# A helical minibinder against ribosomal protein bL21

The surface covered by the binder is a set of strands and adjoining loops on bL21, a protein of the large ribosomal subunit. It offers hydrophobic side chains, several polar and positively charged ones, and exposed stretches of backbone. The binder, a 91-residue miniprotein, meets it with two helices.

Target sequence: MFAVIKTGGKQYRVAANDTITIASLAGEAGEAVTFGEVLLFADGAGATQVGAPTLSGISVTGEIVRHGRDKKVIAFKKRRRQNSRRKRGHRQDHTVVRITGISA

Starting binder: SERERRERRTRALVRKALRVVRSQVEEGSPDAEMTFLTYMEVFMEMARGVGGRDFLREIYERSLRGIEAIGPPDVERYKRKLERIYRRLLQ

In silico complex, binder last:
């Protein structure tokens, strides 16, 4: 059983208990989230539903594990001297979510 | 047979997905390429499981002909990315 969700302009294939890292969401760790854009659902028994482009009647829920910032490639650091603190978090923020359930 | 039923279902899913992608292309949706590749990866994986490499190839070819018929402006990029997915699934 899995679903494909769209969040933050990206798509994720998810199953219950998966942990995914996505574009940051509002909320605190432990807070429940519901993903509103479900594109595909597969029940694992051969039934598969395809959205047009989204499905109604499929619910994907998760729980915020933590927020963070990526310490990724820093090509930026070559020229970002002044006021770098004000740019902190804008495009490197992420949220780690654990998928708690897929309800069809 | 059960395999034949599953194969017919898989082909139907490809057709439904191509209708969705066509609508997105016609509307100028920025999501069309992502939707196409995401759906067809799932269906090619299903096809391998249902009918092996022969059926995987069939679903790949149907997807390829489908996107060519839709004709998005950068169709060659769609096709190249689809082929990369297909090659991974052959392994």
């Amino acid at each position: 059983m899995f679903a494909v969700i769209k969040t933050g302009g990206k798509q994720y294939r998810v199953a219950a208990n998966d942990t995914i890292t996505i574009a940051s969401l509002a909320g605190e760790a432990g807070e429940a989230v519901t993903f509103g854009e479900v594109l595909l659902f597969a029940d694992g028994a051969g039934a598969t539903q395809v959205g047009a482009p989204t499905l109604s009647g499929i619910s994907v829920t998760g729980e915020i594990v933590r927020h963070g910032r990526d310490k990724k490639v820093i090509a930026f650091k070559k020229r970002r001297r002044q006021n770098s603190r004000r740019k902190r978090g804008h495009r490197q923020d992420h949220t780690v979510v654990r998928i708690t359930g897929i309800s069809a | 047979s059960e395999r034949e039923r599953r194969e017919r279902r898989t082909r139907a899913l490809v057709r439904k997905a191509l209708r969705v992608v066509r609508s997105q292309v016609e509307e100028g949706s920025p999501d069309a390429e992502m939707t196409f590749l995401t759906y067809m990866e799932v269906f090619m994986e299903m096809a391998r499981g249902v009918g092996g490499r022969d059926f995987l190839r069939e679903i790949y070819e149907r997807s390829l002909r489908g996107i060519e018929a839709i004709g998005p402006p950068d169709v060659e990029r769609y096709k190249r990315k689809l082929e990369r997915i297909y090659r991974r699934l052959l392994q």

Binder helix 1 runs past target residues Gly46, Thr48, Val50, Ala52 and Pro53. Helix 2 lies across the target's hydrophobic Phe2, Val4, Leu39, Leu40 and Val50, and also reaches its Lys6, Lys10, Gln11 and Arg13.

All structures and binding outcomes here are computer predictions, not measurements. Each design is a mutation of the best binder so far, called the parent, and is compared with that parent.

## Design 1: M34E

In binder helix 2, Met34 rests against target Lys10 and Gln11. With M34E, the binder is predicted to hold the target about as tightly as the parent does.

Glu34 stays against Gln11 and gains a hydrogen bond to its backbone, but no longer packs on Lys10. The gain and the loss may roughly cancel. The starting binder remains the parent.

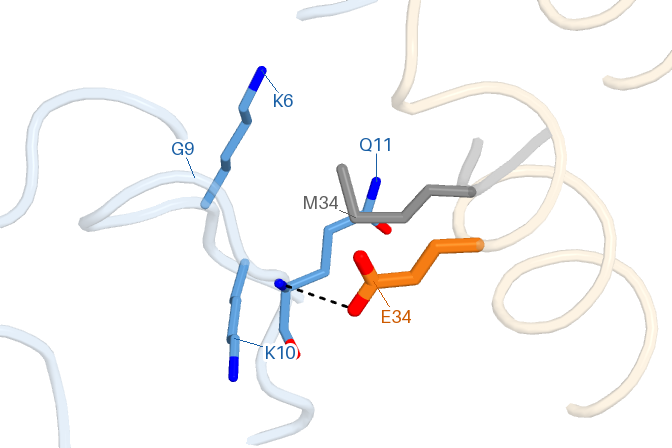
M34E near target Lys6, Gly9, Lys10 and Gln11, with the old side chain in gray, the new one in orange and target residues in blue. In every panel, a dashed line is a polar contact in that particular model; the description keeps to bonds found in a majority of the models.

## Design 2: F43N

Phe43, in helix 2, lays its ring against target Leu40 and Val50. The prediction is that F43N may render the binder far less potent than the parent.

No reliable bound arrangement emerges, so the contacts of Asn43 cannot be described. A small polar amide is probably a poor substitute for a broad ring covering hydrophobic side chains. Phe43 stays.

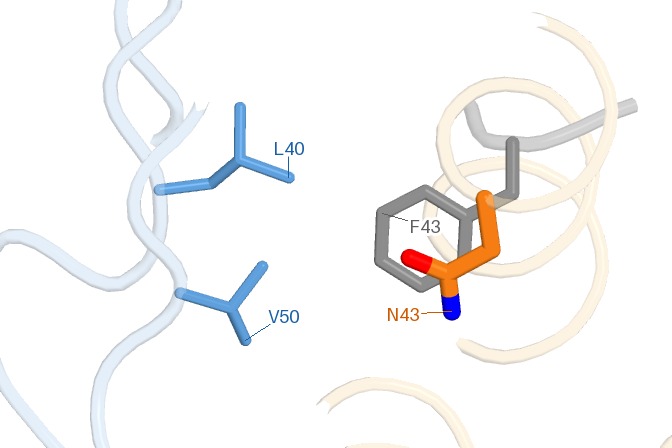
F43N with target Leu40 and Val50.

## Design 3: V42I

Val42, next along helix 2, contacts target Phe2 and Leu40. In terms of predicted binding, V42I is an improvement over the parent.

Ile42 keeps both contacts and also reaches target Arg13. Isoleucine is branched like valine but one carbon larger, which likely lets it fill more space at the interface while remaining nonpolar. The V42I binder becomes the parent.

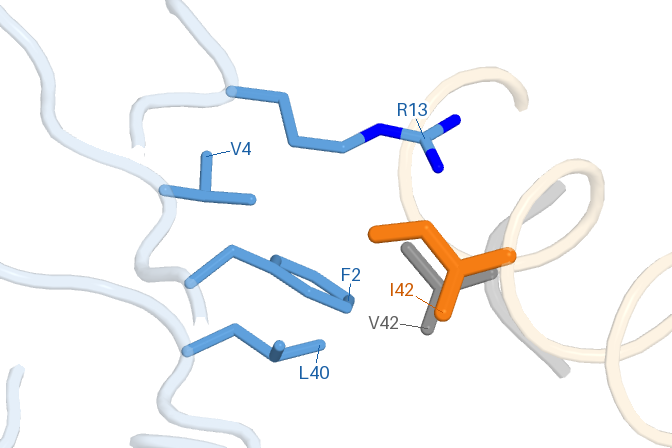
V42I among target Phe2, Val4, Arg13 and Leu40.

## Design 4: F43E

This mutation puts a carboxylate in place of binder Phe43, the ring that covers target Leu40 and Val50. F43E is predicted to weaken binding severely.

As with asparagine, the complex cannot be modelled with confidence. Burying a charge against leucine and valine would mean stripping away its water with little in return. Since the neutral amide also fares badly, the shared cause is probably the loss of hydrophobic bulk. The parent keeps Phe43.

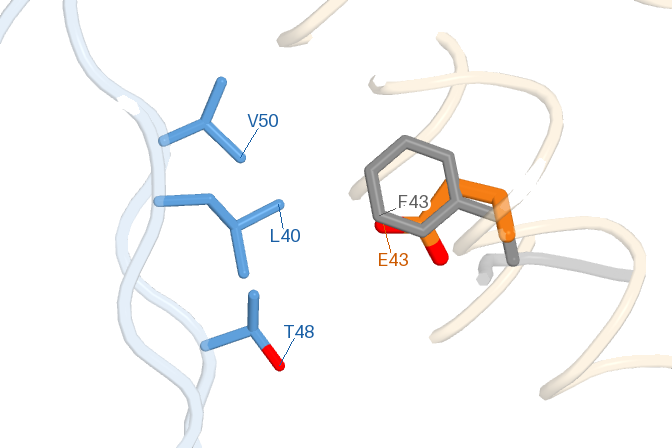
F43E beside target Leu40, Thr48 and Val50.

## Design 5: M34E

Binder Met34, which lies against target Lys10 and Gln11, is now changed to glutamate in the parent carrying Ile42. Here M34E appears beneficial to predicted binding.

Glu34 forms the hydrogen bond to the Gln11 backbone and this time keeps its packing on both Lys10 and Gln11. Adding a polar bond without giving up a contact may be what separates this result from Design 1, though how Ile42 would bring that about is unclear. An acid also suits the positive surroundings, but no salt bridge to Lys10 is seen. The parent is now M34E+V42I.

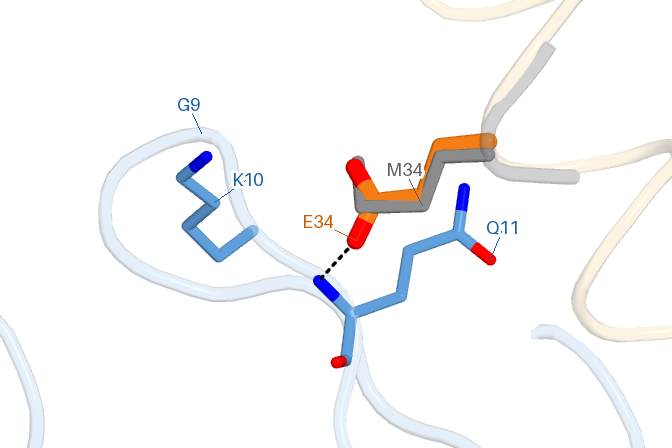
M34E near target Gly9, Lys10 and Gln11.

## Design 6: L13F

In helix 1, Leu13 leans on target Thr48. With L13F, the binder is expected to hold the target more loosely than the parent does.

Phe13 touches target Val50 as well as Thr48, so the contacts alone do not explain the loss. A rigid ring may carry some cost in fit here that nothing repays. Leu13 stays.

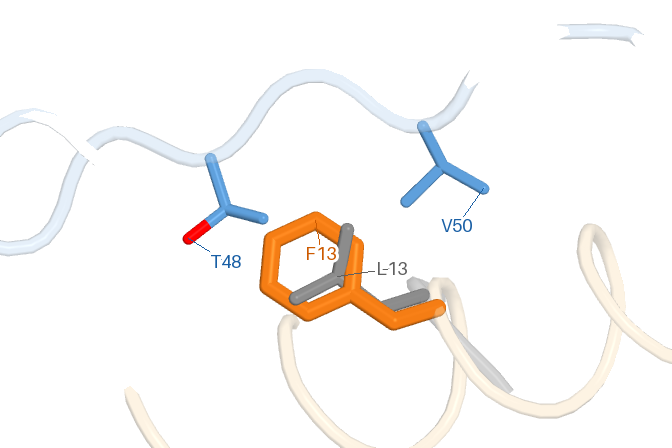
L13F with target Thr48 and Val50.

## Design 7: S23R

Ser23 lies in helix 1 and has no lasting contact with the target. By prediction, S23R may leave the binder about as potent as the parent.

Arg23 finds no target partner either, despite its length and charge. The position probably lies too far from the target to matter, and the mutation is not kept.

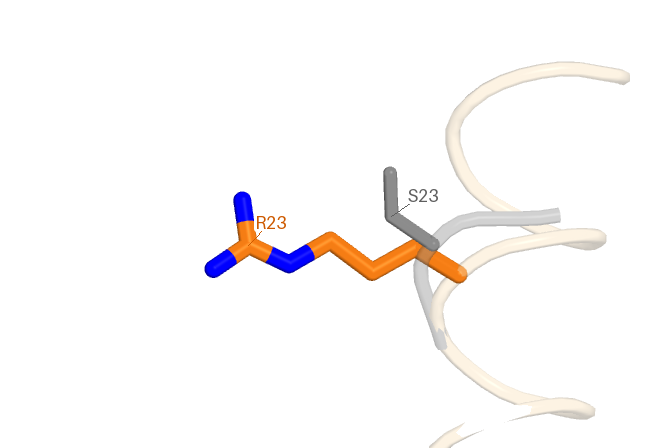
S23R, with no target residue close enough to be drawn.

## Design 8: E2L

Glu2, at the start of helix 1, does not consistently touch the target. In terms of computed binding, E2L is neither a gain nor a loss.

Leu2 also stays clear of the target. A hydrophobic side chain presumably has little to offer without a surface to bury against. The parent is unchanged.

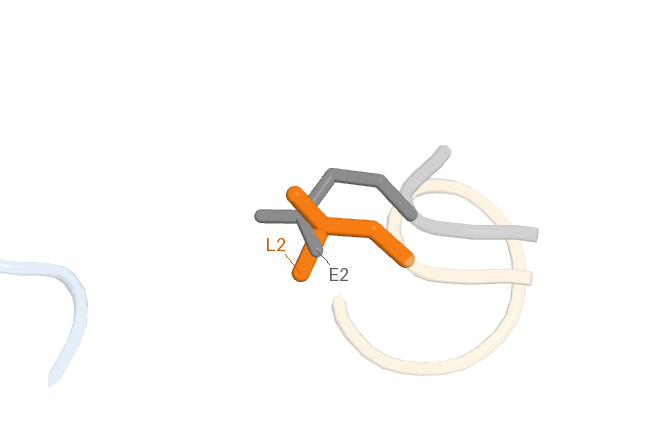
E2L, with no target residue near enough to be shown.

## Design 9: K16A

In the starting complex, Lys16 of helix 1 packs against target Val50 and hydrogen bonds to its backbone, but in the current parent it holds no steady contact. K16A is predicted to weaken binding.

Ala16 makes no stable contact either, so there is no clear lost interaction to blame. The long lysine side chain may cover Val50 intermittently, which a methyl group could not do. Lys16 is retained.

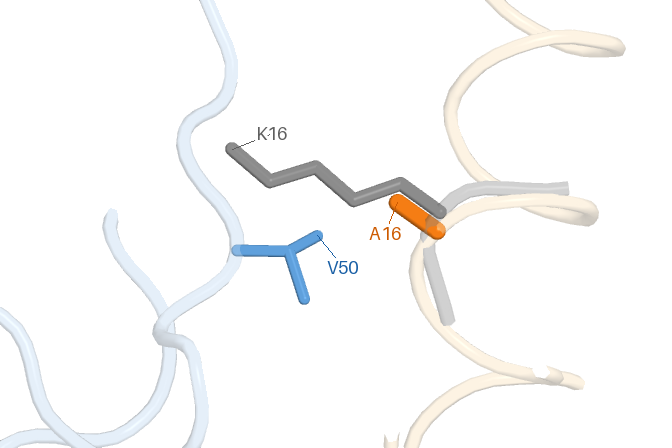
K16A near target Val50.

## Design 10: R9N

Arg9 of helix 1 hydrogen bonds to the backbone of target Gly46 in the starting complex, but only grazes that residue in the parent. R9N appears inconsequential for predicted binding.

The shorter Asn9 has no persistent contact with the target. That this costs so little suggests the arginine's contact is marginal. The parent keeps Arg9.

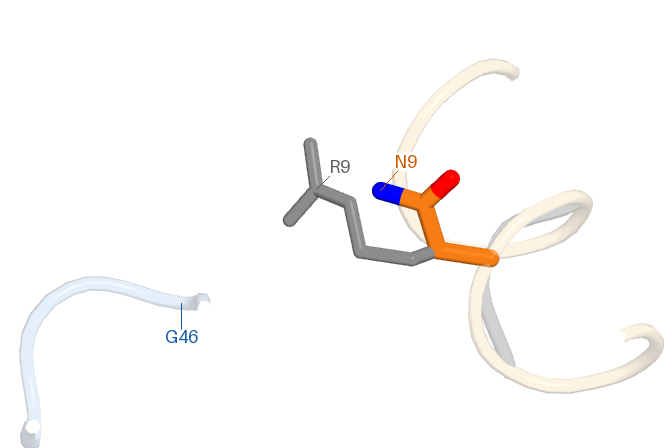
R9N near target Gly46.

## Design 11: Y39F

Tyr39 of helix 2 sits against target Leu39, Leu40 and Val50, and hydrogen bonds to the backbone of that same Leu39. With Y39F, the binder is predicted to hold the target far more tightly than the parent does.

Phe39 keeps the packing on all of these residues and gives up the hydrogen bond. The two side chains differ only by a hydroxyl, so that group probably costs more to bury in this hydrophobic site than its bond returns. The plain ring may also settle more comfortably. The parent becomes M34E+Y39F+V42I.

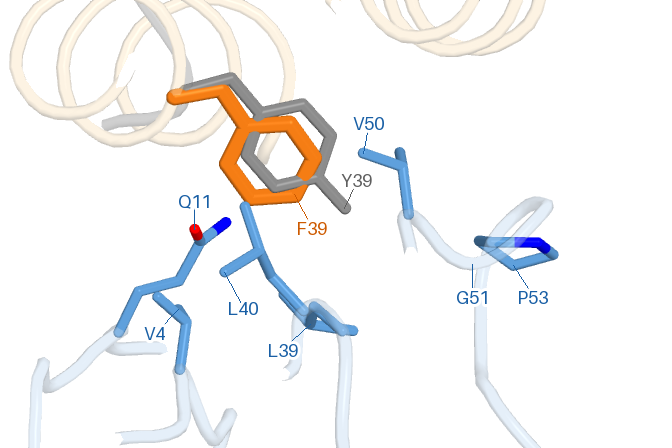
Y39F among target residues including Leu39, Leu40, Val50 and Pro53.

## Design 12: D31N

Asp31, in helix 2, packs against target Lys6 and forms a salt bridge with it. The prediction is that D31N may render the binder less potent than the parent.

Asn31 loses the salt bridge and merely brushes target Lys6, Gly9 and Gln11. Asparagine has nearly the shape of aspartate without the charge, so the negative charge is likely what makes this position useful. Asp31 stays.

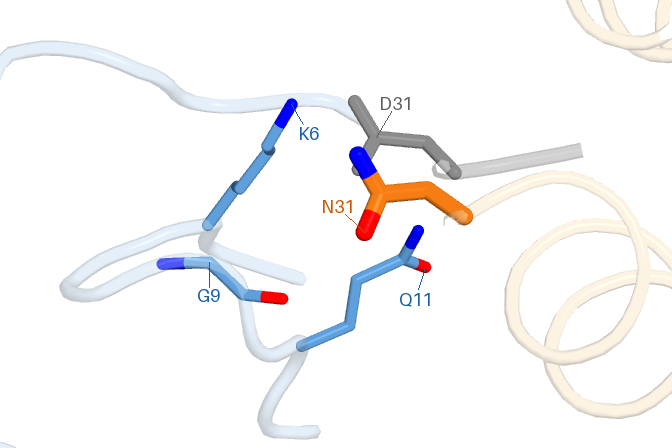
D31N with target Lys6, Gly9 and Gln11.

## Design 13: E34M

Binder Glu34 packs on target Lys10 and Gln11 and hydrogen bonds to the Gln11 backbone, and this mutation restores the original methionine. In terms of predicted binding, E34M is a step backward from the parent.

Met34 preserves the packing but lacks the hydrogen bond. Together with Design 5, this suggests that glutamate's polar end is an advantage when the Lys10 contact is also kept. Glu34 remains.

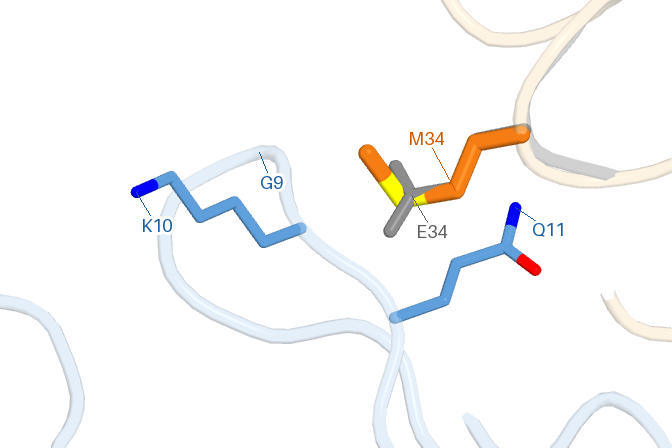
E34M beside target Gly9, Lys10 and Gln11.

## Design 14: L13Y

Tyrosine replaces Leu13, the helix 1 residue that rests on target Thr48. L13Y is predicted to leave binding essentially unchanged.

Tyr13 packs on Thr48 and Val50, as phenylalanine does, and adds a hydrogen bond to the Thr48 backbone. That bond may offset whatever the ring costs in Design 6. The parent keeps Leu13.

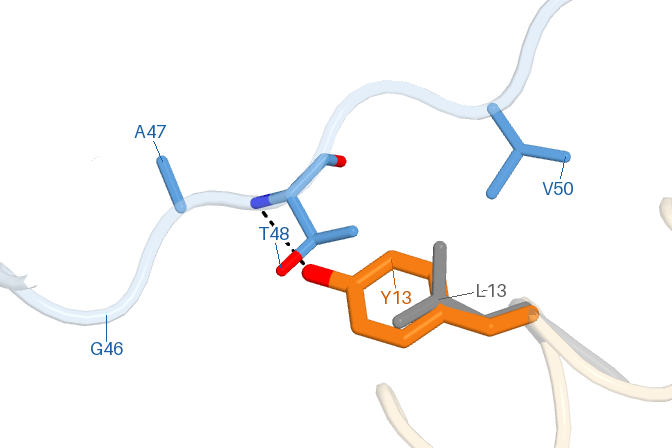
L13Y with target Gly46, Ala47, Thr48 and Val50.

## Design 15: R9H

Histidine takes the place of binder Arg9, which makes only glancing contact with target Gly46. R9H appears to be of little consequence for computed binding.

His9 forms a hydrogen bond to the backbone of target Thr48. At the edge of the interface, such a bond probably just replaces one with water, which would fit the similar results for arginine, asparagine and histidine. The mutation is not carried forward.

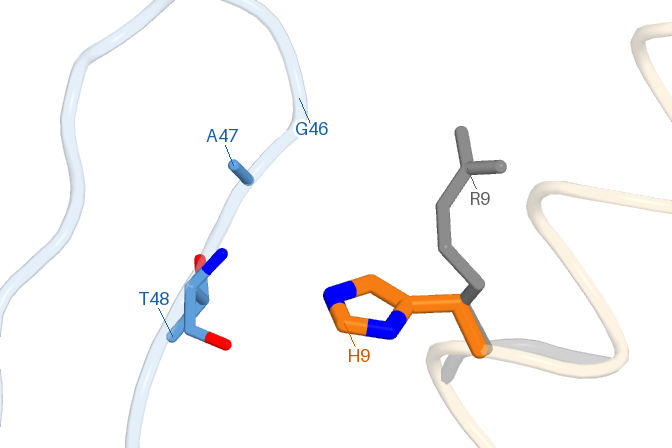
R9H near target Gly46, Ala47 and Thr48.

## Design 16: L13T

Binder Leu13, in contact with target Thr48, is changed to the smaller, more polar threonine. With L13T, the binder is expected to hold the target about as well as the parent does.

Thr13 still packs on Thr48, suggesting that this contact does not need leucine's full size. Elsewhere, binder Asp31 loses its packing against target Lys6, with no evident net cost. The parent is unchanged.

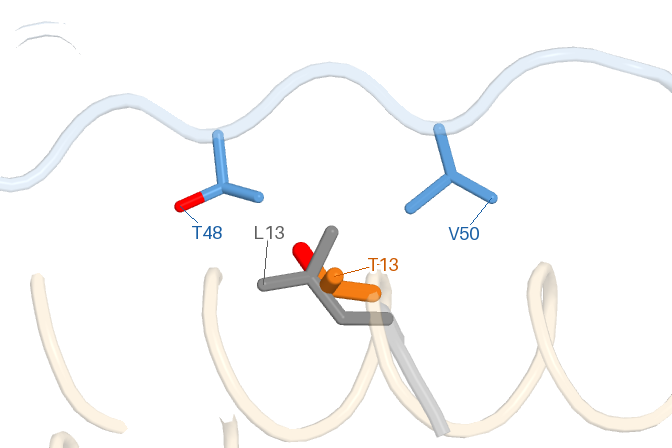
L13T with target Thr48 and Val50.

## Design 17: L13V

Valine shortens the side chain of binder Leu13, which sits against target Thr48, and keeps it nonpolar. By prediction, L13V may leave the binder roughly as potent as the parent.

Val13 contacts both Thr48 and Val50. None of the substitutions that reach Val50 from this position improves on leucine, so that extra contact seems to be worth little. Leu13 stays.

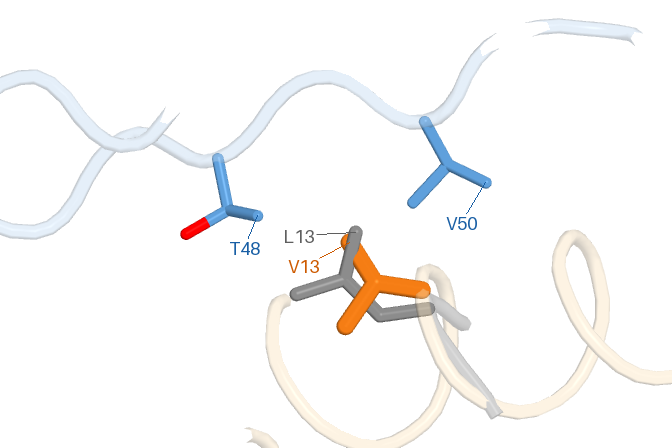
L13V beside target Thr48 and Val50.

## The final binder

The best design overall is M34E+Y39F+V42I. It is predicted to bind far better than the starting binder, and its interface is modelled with confidence.

Final sequence: SERERRERRTRALVRKALRVVRSQVEEGSPDAEETFLTFMEIFMEMARGVGGRDFLREIYERSLRGIEAIGPPDVERYKRKLERIYRRLLQ

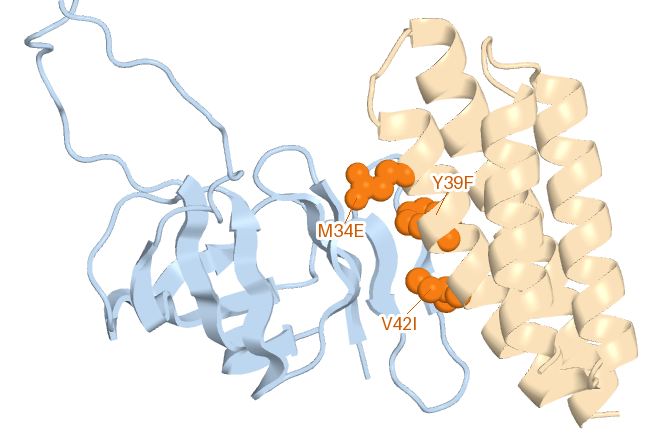
The whole final complex, with the target in pale blue, the binder in pale orange and the side chains that differ from the start as orange spheres.

## What bL21 wants from a binder

The predictions favor a hydrophobic center on binder helix 2. Position 39 does best with phenylalanine against target Leu39, Leu40 and Val50, and position 42 with isoleucine against Phe2, Arg13 and Leu40. Position 43 is best left as phenylalanine over Leu40 and Val50.

Around this center, they favor acidic side chains: Asp31 paired with target Lys6, and Glu34 against Lys10 and bonded to the Gln11 backbone, a benefit seen only with Ile42 present. The final model also has binder Glu45 in a salt bridge with target Arg13, Thr35 bonded to Gln11, Thr38 on Val4, and Val20 on Ala52 and Pro53, though none of these positions is tested.

On helix 1, Lys16, which packs on target Val50 in the final model, is preferred to alanine. Position 13 accepts leucine, valine, threonine or tyrosine, while positions 2, 9 and 23 are indifferent to the mutations tried.

The predictions argue most strongly against asparagine or glutamate at position 43 and the tyrosine hydroxyl at position 39. They also disfavor removing the charge at position 31 and placing phenylalanine at position 13.